Engineer: What surface does this nanobody cover on its target, the regulator of nucleoside diphosphate kinase from Betaproteobacteria?

Analyst: It covers several strands and the loops and helical turns beside them, where hydrophobic side chains lie among charged ones. The structures here are models, and every binding effect is predicted from them, not measured.

Engineer: The target sequence is MTDQDIRLITELDAARIRELGHRLPGRGESVGALAGLIDMVEQEAEIVPGAGIDPDVVTVNSTVSFRDEVTRSVHRVTVVYPHEMSVGKRRISVVSPVGRALLGSRAGGLAAVELPDGTHRMIRLLEIHYQPEAAGHFTR

The starting nanobody, numbered sequentially along its chain, is DVQLQESGGGLVQAGGSLRLSCAASGSFLLILIMGWWRQAPGKEREFVARIDFYGRTDLADSVKGRFTISIDSAENTLALQMNRLKPEDTAVYYCFAVALGQYWGQGTQVTVSS

Predicted structure:
Amino acid sequence: MTDQDIRLITELDAARIRELGHRLPGRGESVGALAGLIDMVEQEAEIVPGAGIDPDVVTVNSTVSFRDEVTRSVHRVTVVYPHEMSVGKRRISVVSPVGRALLGSRAGGLAAVELPDGTHRMIRLLEIHYQPEAAGHFTR
Amino acid sequence: DVQLQESGGGLVQAGGSLRLSCAASGSFLLILIMGWWRQAPGKEREFVARIDFYGRTDLADSVKGRFTISIDSAENTLALQMNRLKPEDTAVYYCFAVALGQYWGQGTQVTVSS
């Protein structure tokens, strides 16, 4: 695995994601989706302090733009925890297909979105407009 | 941001099958839920089936075992396979989606003759 392929997750985000797995077995979210996210955090990601994370990495509560590599459409969203989701305010859950794909990814990189029929669609992370850690907001 | 177009409705004899399709355009990757509602003449619109983008499905009791809902992500389409159709399934079927808003198609007529 190269440095470009390693997802970076903050200590706070990792702790909160693990807590979701302990408190919410099947509550409103796909069990498979949450399990996959927890597995990524525990087995694939590098866990770093929030103060040490690069500003070009997507963390929870980051606002980003990405491009669907099939349709070429560009979308601006904020990745949030499930209880903070707001469809009208472009706040998508970290356990959603796009949210799971973006978390821990770097600006300029590709991410694979797993869709309900088991296929994957590639997106490109274009820009991080707001990362809480870069703004000094370490408890967001 | 999502536009929905239904197809596949028509006239079919009782016991027959139809497959409805709903093509989604726009912000497909941001869709969280897609599904079908139907409205028979003189009745209120009622839920038929939905699928979320986590893979969970839910169907109305009246159609369980006969209808199947699925997504074809390569074609950005939602499908409703309707088997063992009954005259009481006659209705206009509406596709809906939840994304950064709520979106509805214009509806497609399904008529099941005795």
């Amino acid at each position: 695995m190269t440095d470009q392929d390693i997802r970076l997750i903050t200590e706070l985000d990792a702790a909160r994601i693990r807590e979701l797995g302990h408190r919410l077995p099947g509550r409103g979210e796909s069990v498979g989706a949450l399990a996959g996210l927890i597995d990524m955090v525990e087995q694939e990601a590098e866990i770093v302090p929030g103060a040490g994370i690069d500003p070009d990495v997507v963390t929870v509560n980051s606002t980003v733009s990405f491009r669907d590599e099939v349709t070429r459409s560009v979308h601006r969203v904020t990745v949030v925890y499930p209880h903070e989701m707001s469809v009208g305010k472009r706040r998508i859950s970290v356990v959603s297909p796009v949210g799971r794909a973006l978390l821990g990814s770097r600006a300029g990189g590709l991410a694979a979105v797993e869709l309900p029929d088991g296929t994957h669609r590639m997106i490109r992370l274009l820009e991080i407009h707001y990362q809480p850690e870069a703004a000094g907001h370490f408890t967001r | 941001d999502v536009q929905l177009q239904e197809s596949g409705g028509g006239l079919v004899q009782a016991g027959g099958s139809l497959r409805l399709s709903c093509a989604a355009s726009g912000s497909f990757l941001l869709i969280l839920i897609m599904g079908w509602w139907r409205q028979a003449p003189g009745k209120e619109r009622e839920f038929v089936a939905r699928i979320d983008f986590y893979g969970r499905t839910d169907l109305a009791d009246s159609v369980k075992g006969r209808f199947t809902i699925s997504i074809d992500s390569a074609e950005n389409t939602l499908a409703l396979q309707m088997n063992r159709l009954k005259p009481e399934d006659t209705a206009v079927y509406y596709c809906f989606a939840v994304a950064l808003g709520q979106y509805w198609g214009q509806g497609t007529q399904v008529t099941v003759s005795s």

What holds them together?

Analyst: In the binder's CDR1, L29 rests against target D68 and R121, and L30 against F66, H75 and V77. In CDR2, F53 meets target P97 and P116, while Y54 meets S30, A33, V95 and S96. CDR3's L100 touches target R90, and the framework's S73 and N76 hydrogen-bond to target R121.

Engineer: Round one makes S27T and L30R in CDR1, with R56K in CDR2. What happens?

Analyst: Computed binding drops sharply, so the starting design remains the incumbent. Binder S27 only grazes target H75, and R56 hydrogen-bonds to the backbone of target G28. The variant has no reliable pose, so its contacts are unknown, but burying arginine's charge at L30's site against target F66 could be costly.

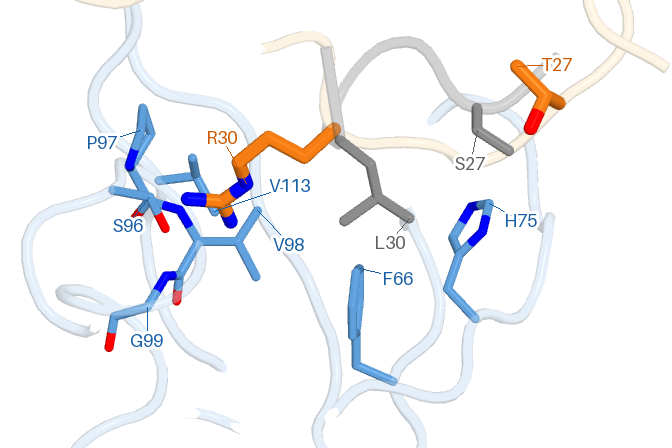
L30R and S27T, overlaid on the earlier pose near target F66, H75 and V98, with old side chains gray, new ones orange and target residues blue. Only one of the repeated predictions is pictured each time, with dashes for its possible hydrogen bonds; some don't hold up in repeat predictions, and the text doesn't count them.

Engineer: What about L29I with Y54E?

Analyst: Computed binding goes down, and neither edit is kept. Isoleucine moves a branch closer to the backbone beside target D68 and R121, while glutamate replaces the ring lying on target A33 and V95. Without a dependable pose, their effects cannot be separated.

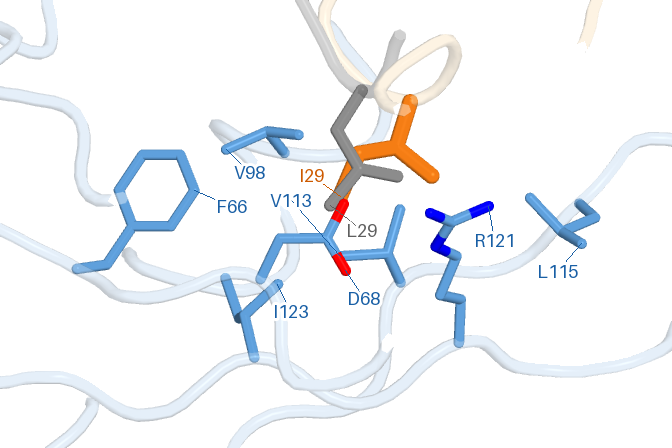
L29I near target F66, D68 and R121.

Engineer: And G26D with L29I, both in CDR1?

Analyst: Computed binding goes up, making this the incumbent. Binder position 26, previously without a steady contact, now lies against target S73 and makes backbone hydrogen bonds with S73 and H75. I29 keeps target R121 and reaches F66, V98 and V113, a hydrophobic patch that plausibly suits it. That comes despite lost contacts elsewhere with target V77, M85 and V95. L29I appears in both this round and the previous one, so its companion edit matters.

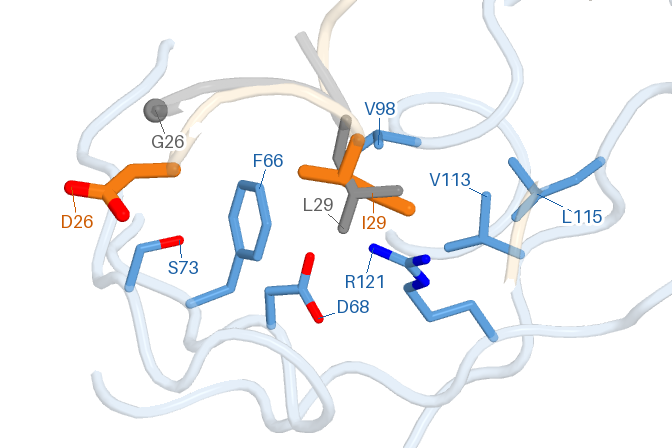
L29I and G26D near target F66, S73, V98 and V113.

Engineer: How do I29M and Y54F do?

Analyst: They send computed binding far down, leaving no trustworthy pose. Flexible methionine may fit the patch at target F66 less snugly than isoleucine. Phenylalanine removes the hydroxyl from binder Y54, which in the incumbent sits on target A33, S96 and P97.

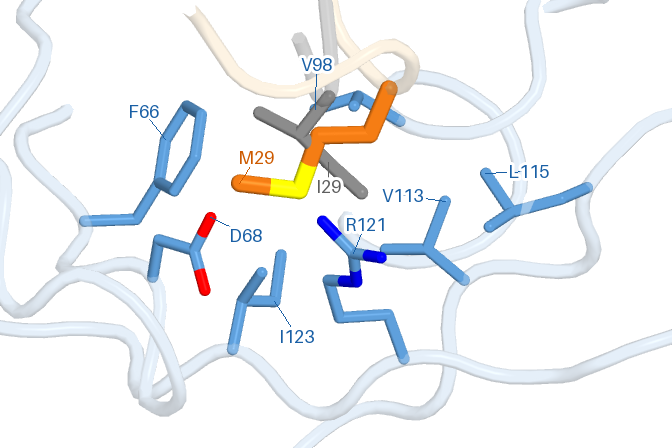
I29M near target F66, V98 and V113.

Engineer: Next come L30N, Y54W and, in CDR3, G101L.

Analyst: There is a large fall in computed binding. Asparagine puts a polar amide where binder L30 covers target F66, H75 and V98, which may weaken that packing. The other edits add bulk near target P97 and V87, and the pose is too uncertain to single one out.

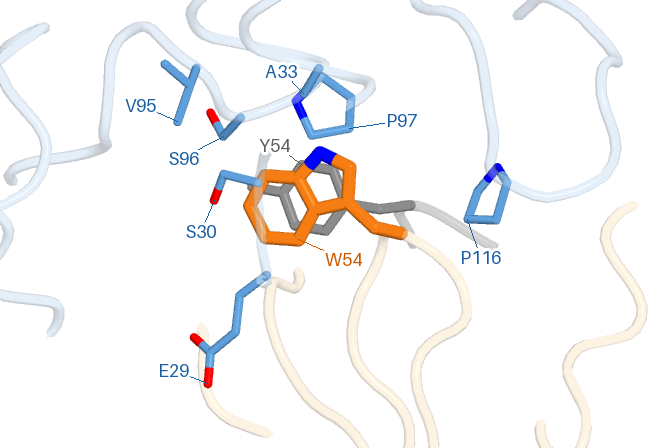
Y54W near target A33, S96 and P97.

Engineer: What do D26L, Y54M and A99M give?

Analyst: Much lower computed binding, with no settled pose. Leucine replaces the aspartate beside target S73, methionine replaces the ring on target P97, and binder A99, which just brushes target V87, grows considerably. Any of these could disturb how the loops sit.

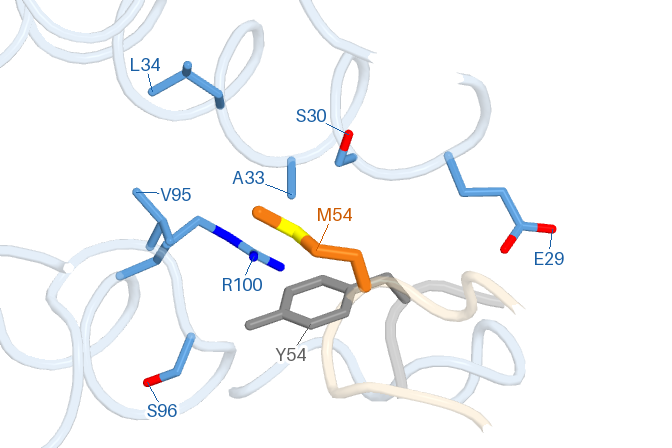
Y54M near target S30, A33 and S96.

Engineer: Suppose the edits are F53W in CDR2 and V98I in CDR3.

Analyst: Computed binding goes down steeply, though here there is a pose to read. Binder F53 lies on target L115 and P116, whereas W53 lies on V95, S96 and P97. Binder position 98 has no steady contact either way. I29 loses target V113 and gains D68, and L32 regains target M85. The larger ring may shift the fit, but these contacts hardly explain so big a loss.

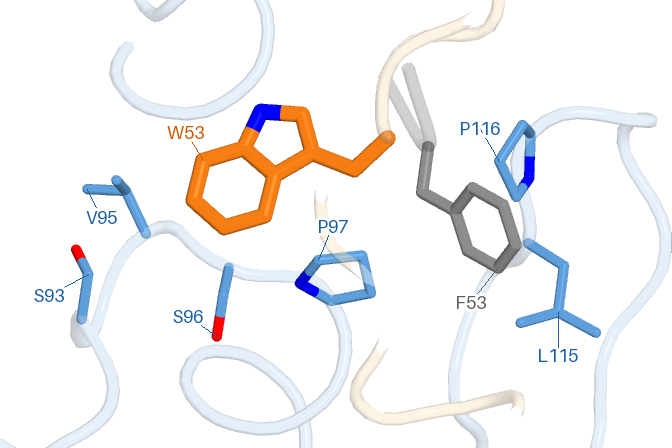
F53W near target V95, P97, L115 and P116.

Engineer: What follows from Y54Q and A99F?

Analyst: Computed binding sinks a long way, and the binder has no convincing placement. Glutamine gives up the ring against target A33 and P97, while phenylalanine might crowd the CDR3 position beside target V87.

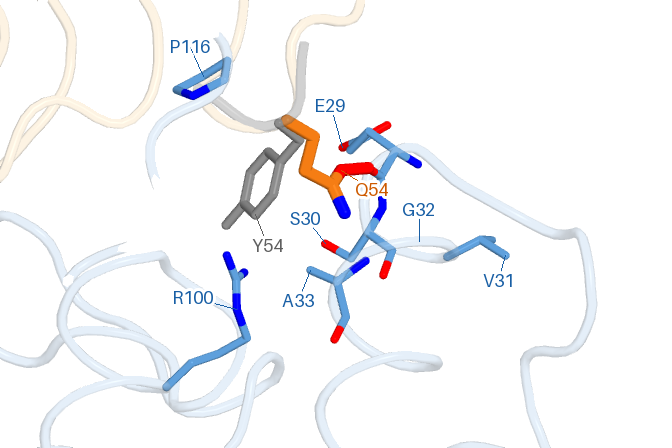
Y54Q near target S30, G32 and A33.

Engineer: And L30V, Y54R and L100S together?

Analyst: The drop in computed binding is large. Two binder leucines shrink, one facing target F66 and the other R90, probably sacrificing nonpolar contact. Arginine also brings positive charge toward target A33. No reliable pose shows which matters most.

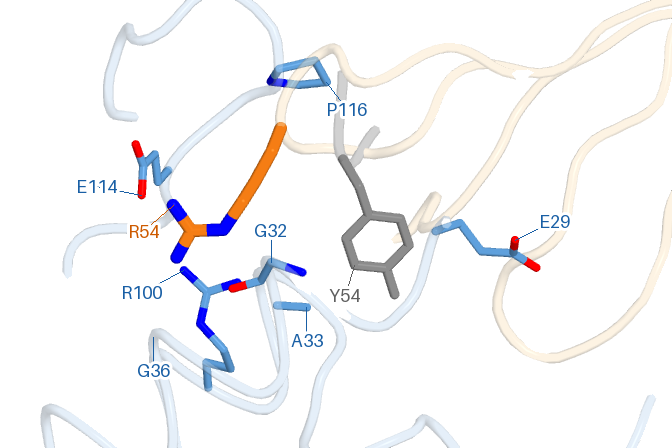
Y54R near target E29, A33 and R100.

Engineer: How about I29V with L100I?

Analyst: Conservative as they look, they take computed binding far down and leave the pose unresolved. Valine is one carbon shorter and may not span target F66, V98 and V113. Isoleucine changes the shape presented to target R90.

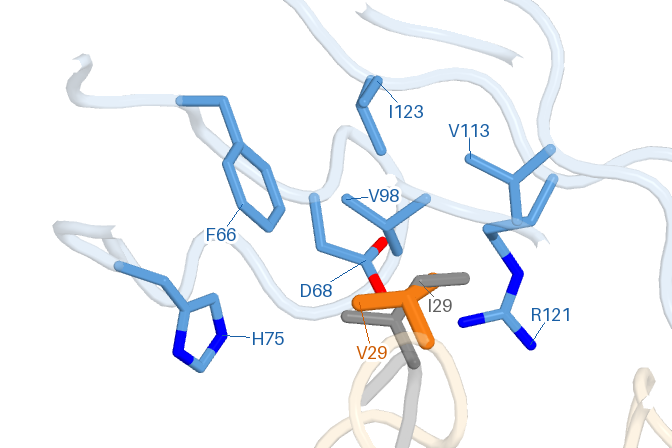
I29V near target F66, V98 and V113.

Engineer: Where do L32F, Y54W and L100R lead?

Analyst: To a steep decline in computed binding, without a credible pose. Binder L32 only skims target M85, S96 and P97, so enlarging both it and Y54 could crowd their shared surface. Binder R100 might also be repelled by target R90.

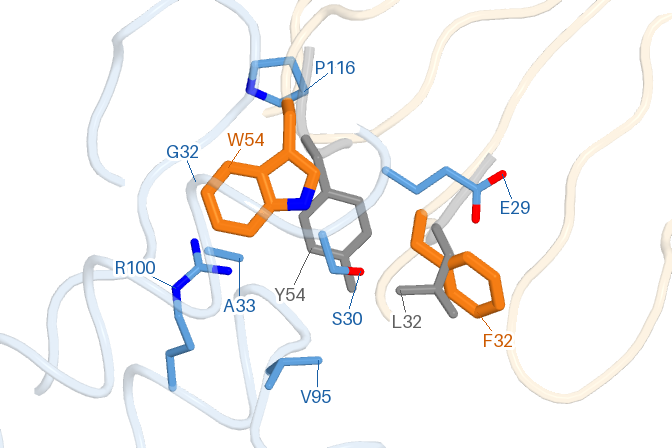
Y54W and L32F, superimposed on the earlier pose near target S30, A33 and V95.

Engineer: What if L30V is paired with G55N in CDR2?

Analyst: Computed binding goes down heavily, and no firm pose emerges. Valine may fall short of target F66 and H75, consistent with losses whenever binder L30 is replaced. However, asparagine also alters the loop beside target P116, so the cause stays open.

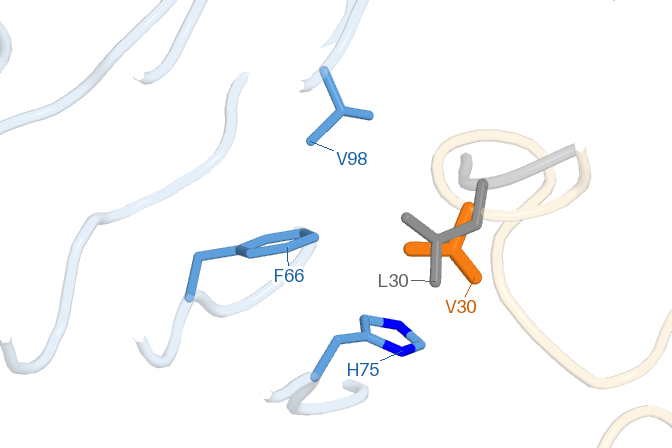
L30V near target F66, H75 and V98.

Engineer: Now take F28W and I29K, neighbors in CDR1.

Analyst: Computed binding ends up far lower. Binder F28 has only a glancing contact with target R121. Lysine at 29 would put a charge into the hydrophobic patch and near that arginine, a plausible penalty, though there is no dependable pose to confirm it.

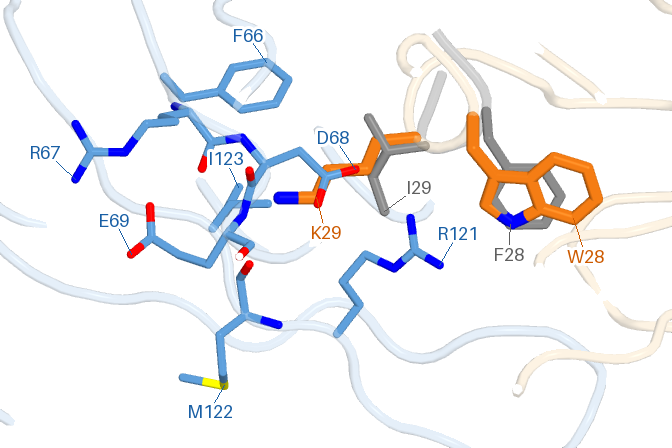
I29K and F28W, placed on the earlier pose near target F66, D68 and R121.

Engineer: What is the result of I29T and Y54K?

Analyst: Another large decrease in computed binding, with the placement uncertain. Threonine keeps isoleucine's branching but is shorter and polar, probably a poor match for target F66 and V113. Lysine swaps the ring on target P97 for a flexible, charged chain.

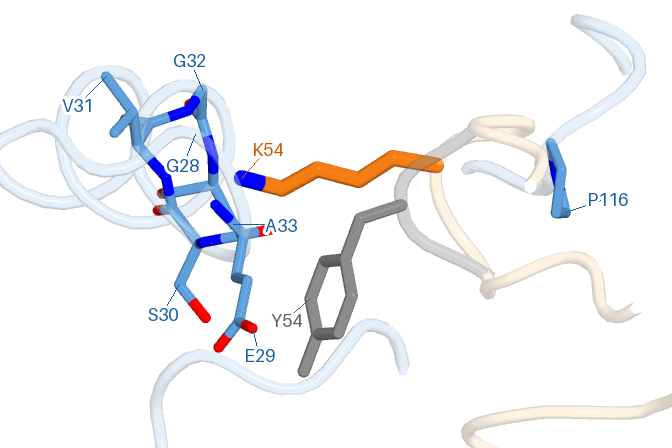
Y54K near target E29, S30 and A33.

Engineer: How do S27I, F53W and Y54E fare?

Analyst: Computed binding rises, and all three enter the incumbent. Binder I27 has no steady contact, where serine grazed target H75. W53 moves from target L115 and P116 to P97. E54 leaves tyrosine's site and hydrogen-bonds to target S30, whose hydroxyl would suit a carboxylate. Elsewhere, binder I29 gains target D68, L32 gains M85 and L100 gains V77.

F53W and Y54E each appear in an earlier losing round. They may work as a pair, with a smaller residue at 54 leaving room for tryptophan, but S27I could contribute too.

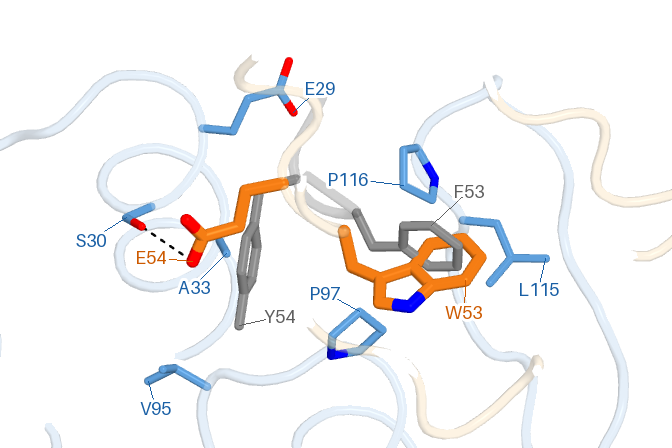
Y54E and F53W near target S30, A33 and P97.

Engineer: What happens on reverting two positions, with D26G and W53F?

Analyst: Computed binding goes down, so the incumbent stands. Binder G26 keeps the backbone hydrogen bonds to target S73 and H75, which therefore don't require aspartate. F53 touches target P97 and adds A33, and E54 gains target G32 and a bond to A33's backbone. The binder's L32 and L100 lose target M85 and V77. With gains and losses mixed, the contacts give no clear explanation.

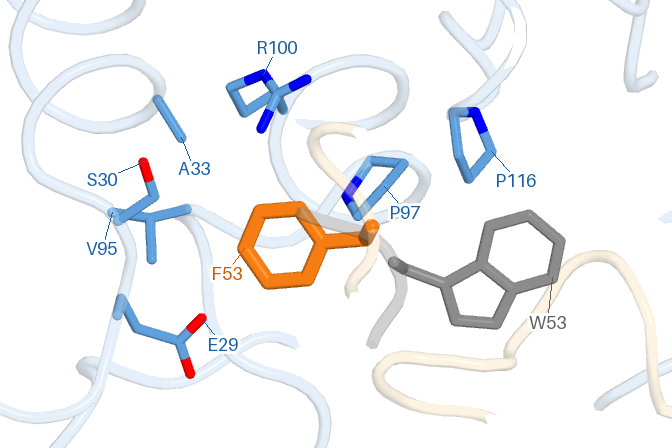
W53F near target A33, P97 and P116.

Engineer: And G55P and D58T in CDR2, with G101R in CDR3?

Analyst: Up goes computed binding, and these edits are kept. Binder P55 rests on target P116, which glycine only brushed, and may also stiffen the loop. Position 58 has no steady contact before or after, and R101 loses glycine's faint touch on target V87. The contacts with target M85 and V77 disappear here too, so they seem dispensable. Proline offers the most visible explanation, though no variant isolates it.

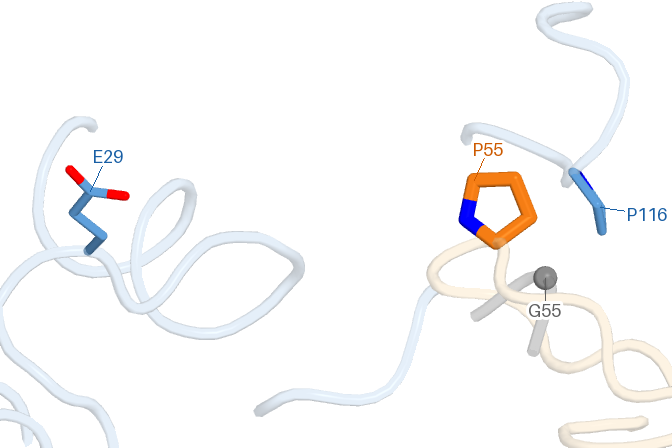
G55P near target E29 and P116.

Engineer: Which design is best overall?

Analyst: This one, carrying G26D, S27I, L29I, F53W, Y54E, G55P, D58T and G101R. Its computed binding is far above the start's, although confidence in the interface is only moderate.

Its sequence is DVQLQESGGGLVQAGGSLRLSCAASDIFILILIMGWWRQAPGKEREFVARIDWEPRTTLADSVKGRFTISIDSAENTLALQMNRLKPEDTAVYYCFAVALRQYWGQGTQVTVSS

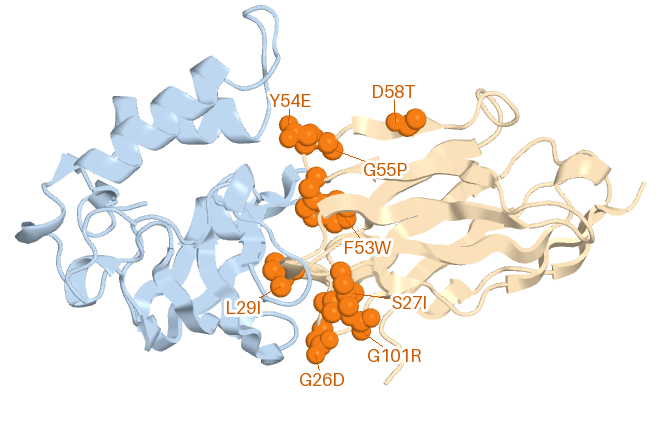
The final complex, with the target pale blue, the binder pale orange and side chains that differ from the start as orange spheres.

Engineer: So what does this target want from a binder?

Analyst: The predictions favor branched hydrophobic side chains in CDR1: I29 against target F66, V113 and I123, and L30 against F66 and H75. Beside them, the backbone at binder position 26 bonds to target S73 and H75. In CDR2 they favor rings, W53 on target P97 and P116 and P55 on P116, flanking E54, which in the final model bonds to target A33's backbone.

Throughout the kept designs, the binder's S73 and N76 remain to hydrogen-bond with target R121, S73 also bonding to D117, and L100 remains to cover target R90.

The predictions disfavor shorter, polar or charged residues at binder positions 29 and 30, methionine at 29, bulk at 99, and replacing L100. At 54, glutamate is the only replacement in an improved design, and only in the right company. Every round combines edits, so these preferences are inferences about combinations.